User: The target is alpha-elapitoxin-Dpp2d from Dendroaspis polylepis polylepis.

Target sequence: RTCNKTFSDQSKICPPGENICYTKTWCDAFCSQRGKRVELGCAATCPKVKAGVEIKCCSTDNCNKFQFGKPR

Starting antibody Fv, numbered sequentially along each chain: VH: QVQLQQWGAGLLKPSETLSLTCAVYGGSLSNSELSWIRQPPGKGLEWIGEINDKGNTNYNPSLKSRVTMSVDTSKNQFSLKVSSVTAADTAVYFCARLSKDDPGNQVWGKGTTVTVSS VL: QSVLTQPPSASGTPGQRVSISCSGSSSNIGLSIVWWYQQLPGTAPKLLIFYNNKRPSGVPDRFSGSKSGTSASLAISGLRSEDEADYYCAAFDQRLDAEVFGTGTKVTVL

Expert: Every structure and binding effect here is a computed estimate, presumably reasonable but not measured.

User: The first candidate combines heavy Q106L with light G30R and D97E. Of the old residues, only light D97 holds the target, through salt bridges to R34 and R37. Do these mutations improve binding?

Expert: Yes, predicted binding improves, and this becomes the template. Light R30 hydrogen-bonds to the backbone of target K5, T6 and S8 and rests against D9. Light E97 only grazes target R37, and heavy L106 makes no lasting contact. The arginine's reach may explain the gain, though this candidate doesn't isolate it.

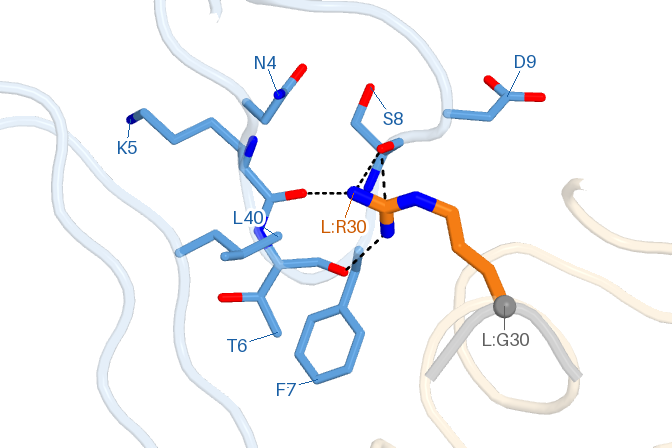
Light G30R near target K5, T6, S8 and D9, with the old side chain gray, the new one orange and target residues blue. Only one of the repeated predictions is pictured each time, with dashes for its possible hydrogen bonds; some don't hold up in repeat predictions, and the text doesn't count them.

User: Light F92 lies against target R34 and R37. Would F92E outcompete the template?

Expert: Plausibly not; they are predicted to be evenly matched, so the template stays. The glutamate forms salt bridges with both arginines, perhaps just repaying the lost aromatic packing.

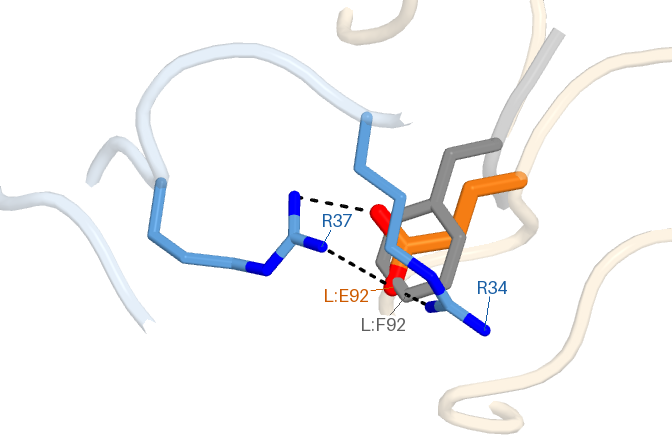
Light F92E with target R34 and R37.

User: Next are heavy N52I and L106Q with light F92K. Heavy N52 bonds to target A29's backbone and touches F30, heavy L106 has no steady partner, and light F92 meets the two arginines. Is binding better than the template's?

Expert: No, predicted binding declines sharply. The pose shifts: heavy I52 touches target D28 and F30, light K92 pairs with target D28, and heavy Q106 grazes target R34. Heavy E33 loses its hold on target S32 and Q33. A lysine may be unwelcome beside the arginines, but the mutations' effects can't be separated.

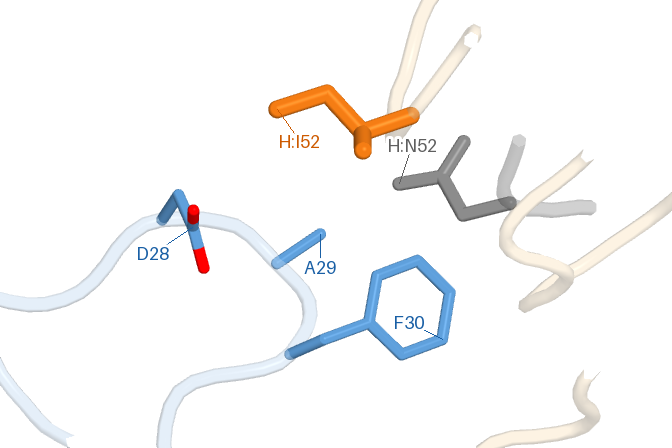
Heavy N52I with target D28, A29 and F30.

User: Light Y51 hydrogen-bonds to target S32's backbone. Does Y51R improve binding?

Expert: No, it makes modelled binding worse. The arginine bonds to target Q33 and the backbone of R72, while heavy E33 loses its bonds to the backbone of target S32 and Q33. Disturbing that helix's contacts probably costs more than the new bonds return.

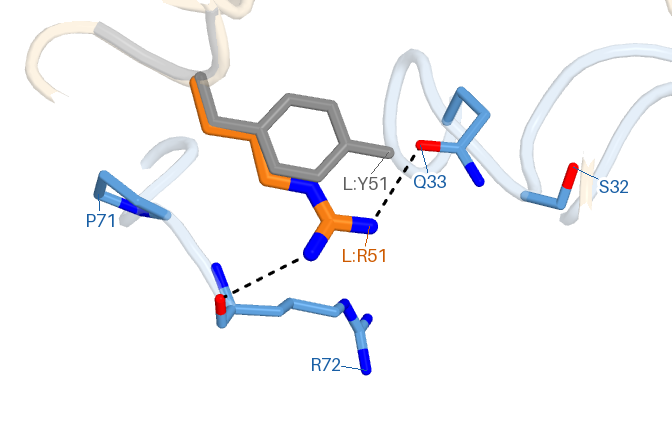
Light Y51R with target S32, Q33, P71 and R72, the old binder overlaid on the new pose.

User: Heavy N56 touches target A29, while light N53 and E99 have no steady contacts. Would heavy N56D with light N53D and E99W outcompete the template?

Expert: Yes, plausibly, by a slight predicted margin, and it becomes the template. Light W99 settles against target Q33 and R34, heavy D56 touches target A29 and F30, and light D53 stays free. The tryptophan's broad ring may supply useful packing, though its share is uncertain.

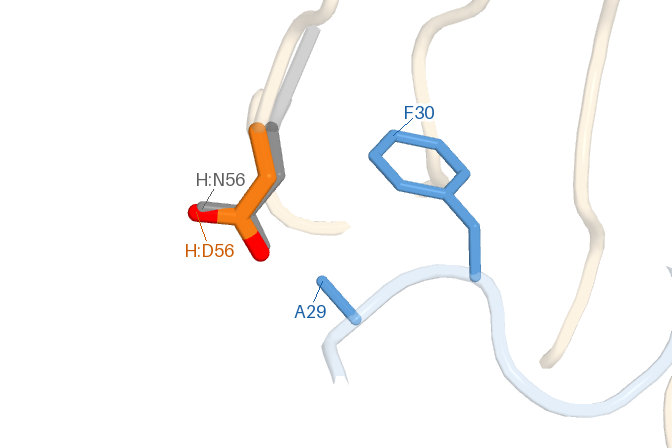
Heavy N56D with target A29 and F30.

User: Heavy D56 touches target A29 and F30, light S32 grazes target R34, and light Y51 contacts target S32 and P71. Compared with the template, does heavy D56L with light S32W and Y51E bind better?

Expert: No, predicted binding is on a par. Light W32 spreads over target R34 through R37, and light E51 keeps target P71 and forms a salt bridge with R72. Heavy L56 hardly reaches target A29 and F30, so gains and losses may cancel.

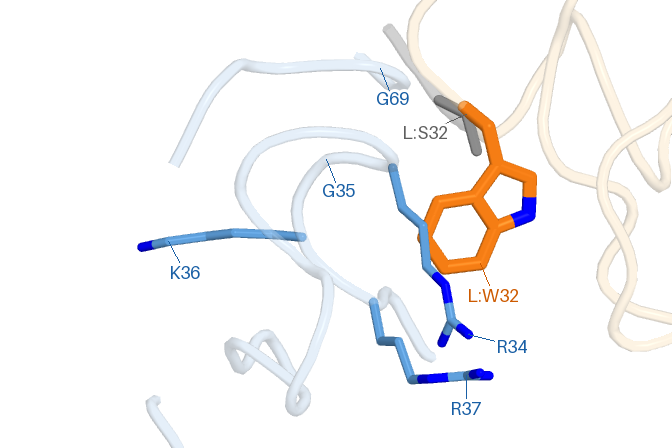
Light S32W with target R34, G35, K36 and R37.

User: Heavy D56 and light Y51 remain as before, and light R30 bonds to the backbone of target T6 and S8. Does heavy D56N with light R30G and Y51G improve binding?

Expert: No, it makes predicted binding far worse. Heavy N56 keeps the same partners, but light G30 has no steady contact and light G51 merely brushes target P71. Removing both large side chains probably strips away backbone anchors.

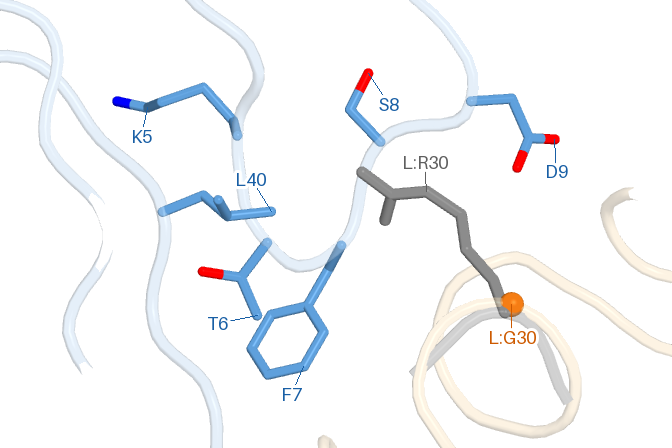
Light R30G beside target K5 through D9.

User: Light I33 touches target R34, G35 and K70 and shares a backbone hydrogen bond with R34. Would I33V outcompete the template?

Expert: Yes, it is predicted to win narrowly, and it becomes the template. The valine touches target F68 instead, and heavy K100's backbone gains a bond to target S32. A smaller side chain may let the surfaces settle, but the contacts don't clearly explain the gain.

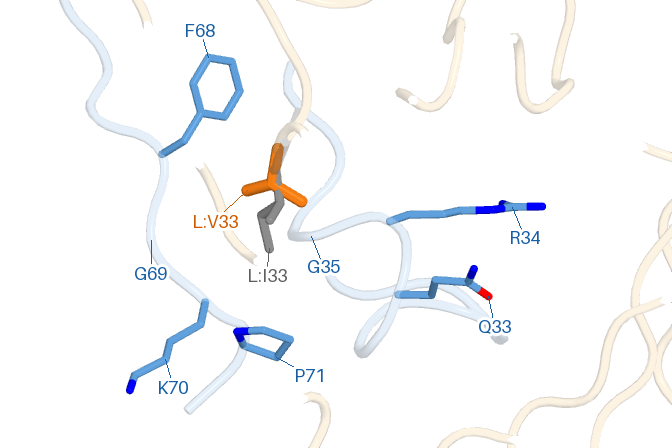
Light I33V with target R34, G35, F68 and K70.

User: Heavy L106 grazes target Q33, and light W99 covers target Q33 and R34. Light R30 bonds to the target's K5, T6 and S8 backbone and touches D9 and F66. Does heavy L106Q with light R30G and W99Q bind better than the template?

Expert: No, computed binding declines. Heavy Q106 has no steady partner, light G30 only skims target F66 and F68, and light Q99 keeps target Q33 but not R34. Lost loop bonds and reduced packing could both contribute.

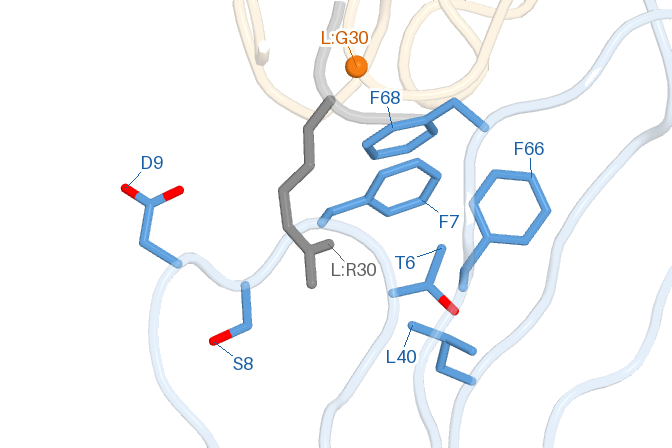
Light R30G with target T6, S8, F66 and F68.

User: Does light R30G alone, replacing the arginine on that target loop, improve binding?

Expert: No, it worsens predicted binding. The glycine again only skims target F66 and F68. This isolates the arginine's advantage over glycine, which likely comes from having a side chain that reaches the target.

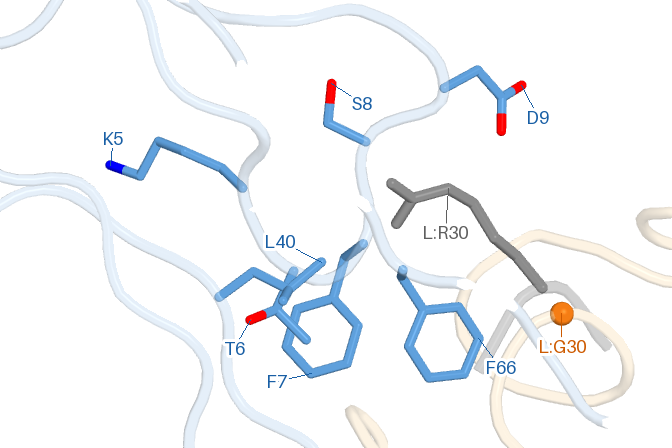
Light R30G with target K5, T6, S8, D9 and F66.

User: Heavy L98 rests on target S32 and Q33, heavy L106 grazes that Q33, and light D53 is free. Would heavy L98I and L106Y with light D53N outcompete the template?

Expert: Plausibly not; they look level in the prediction. Heavy Y106 hydrogen-bonds to target Q33, heavy I98 keeps target Q33 but loses S32, and light N53 stays free. The new bond may simply offset lost packing.

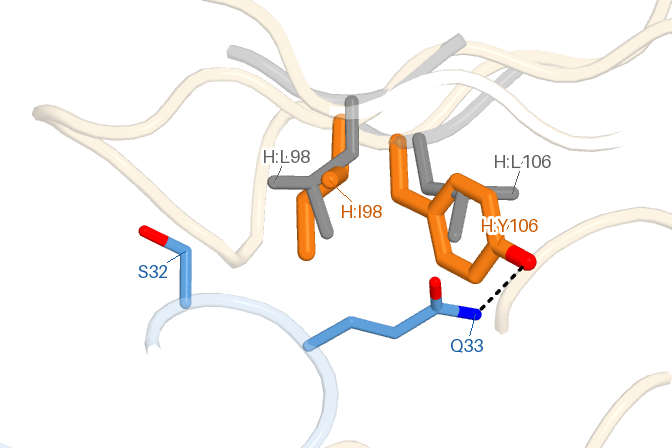
Heavy L98I and L106Y with target S32 and Q33.

User: Heavy N52 bonds to target A29's backbone and touches F30. Does N52L bind better than the template?

Expert: No, expected binding is about equal. The leucine lies against both residues, so nonpolar contact seems to substitute for the hydrogen bond.

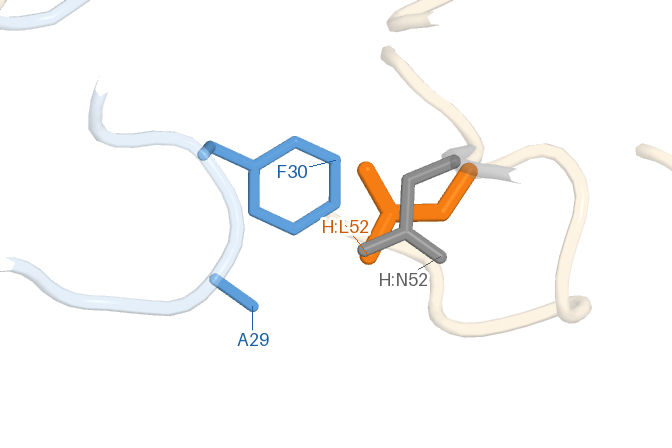
Heavy N52L with target A29 and F30.

User: Heavy T57 brushes target F30, light Q94 bonds to target R37 and V38's backbone, and light W99 covers target Q33 and R34. Does heavy T57Q with light Q94F and W99Y improve binding?

Expert: No, it's predicted to be roughly neutral. Heavy Q57 still brushes target F30, light F94 meets target F7, R34 and R37, and light Y99 keeps the tryptophan's partners while bonding to their backbone. Bonds lost by heavy E33, N52 and K100 may balance this.

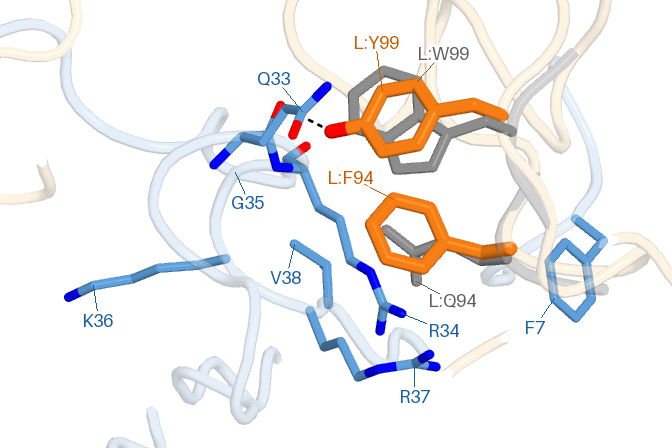
Light Q94F and W99Y with target F7, Q33, R34, R37 and V38.

User: Light S32 scarcely reaches target R34 and F68. Would S32V outcompete the template?

Expert: Plausibly not; the prediction is a near tie. The valine only grazes target R34, probably too little to matter.

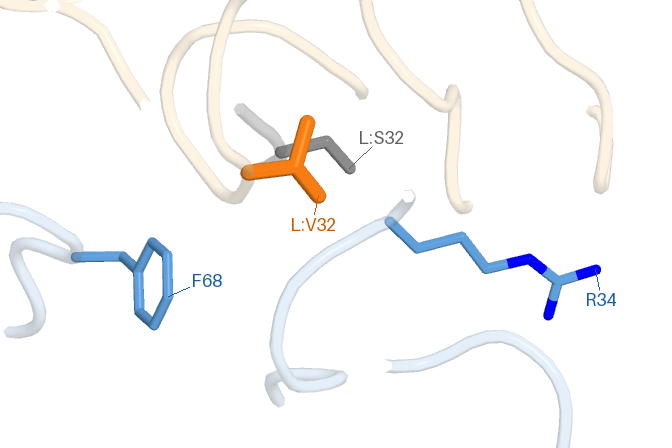
Light S32V with target R34 and F68.

User: Heavy T57 brushes target F30, light R30 holds the loop around target T6, and light E97 pairs with target R37. Does heavy T57W with light R30T and E97Q bind better than the template?

Expert: No, modelled binding is on a par. Heavy W57 brushes target F30, light T30 rests on target F68, and light Q97 grazes target R34. Light S26 gains bonds to target S8 and light R95 a salt bridge to target D9, which may compensate for the missing arginine.

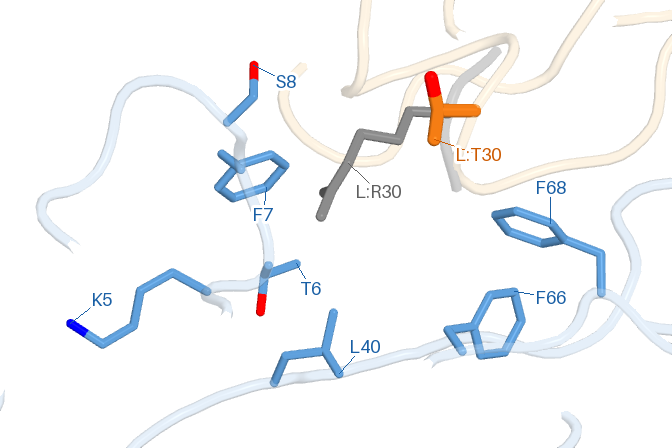
Light R30T with target K5, T6, S8, F66 and F68.

User: Which design is best overall?

Expert: The template carrying heavy N56D and Q106L with light G30R, I33V, N53D, D97E and E99W. It is predicted to bind far better than the start, with moderate confidence in its interface.

Final sequence: VH: QVQLQQWGAGLLKPSETLSLTCAVYGGSLSNSELSWIRQPPGKGLEWIGEINDKGDTNYNPSLKSRVTMSVDTSKNQFSLKVSSVTAADTAVYFCARLSKDDPGNLVWGKGTTVTVSS VL: QSVLTQPPSASGTPGQRVSISCSGSSSNIRLSVVWWYQQLPGTAPKLLIFYNDKRPSGVPDRFSGSKSGTSASLAISGLRSEDEADYYCAAFDQRLEAWVFGTGTKVTVL

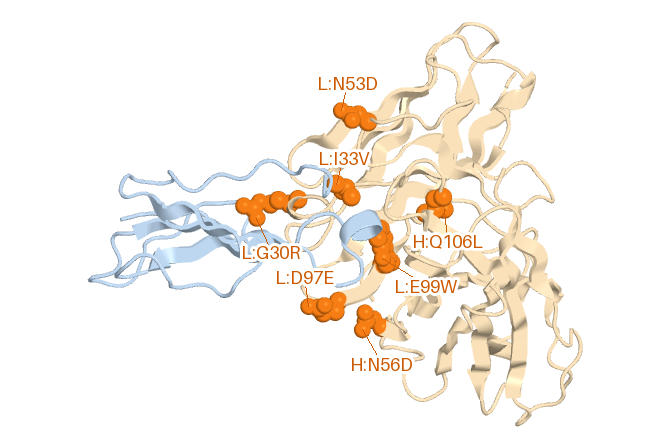
The final complex, with the target pale blue, the binder pale orange and mutated side chains as orange spheres.

User: What does this target want from a binder?

Expert: The predictions favor arginine at light 30, donating hydrogen bonds to the backbone of target K5, T6 and S8, though threonine holds level alongside other mutations. The target's helix at C31 to Q33 is held by hydrogen bonds from heavy E33 and the aromatic light W35 and Y51. Target R34 and R37 suit acidic partners at heavy 50 and light 97, phenylalanine or glutamate at light 92, and plausibly an aromatic at light 99. Valine slightly beats isoleucine at light 33, while heavy 52 accepts asparagine or leucine against target A29 and F30.

They disfavor glycine at light 30 and arginine at light 51. Lysine at light 92 and glycine at light 51 also look risky, though each appears only with other mutations.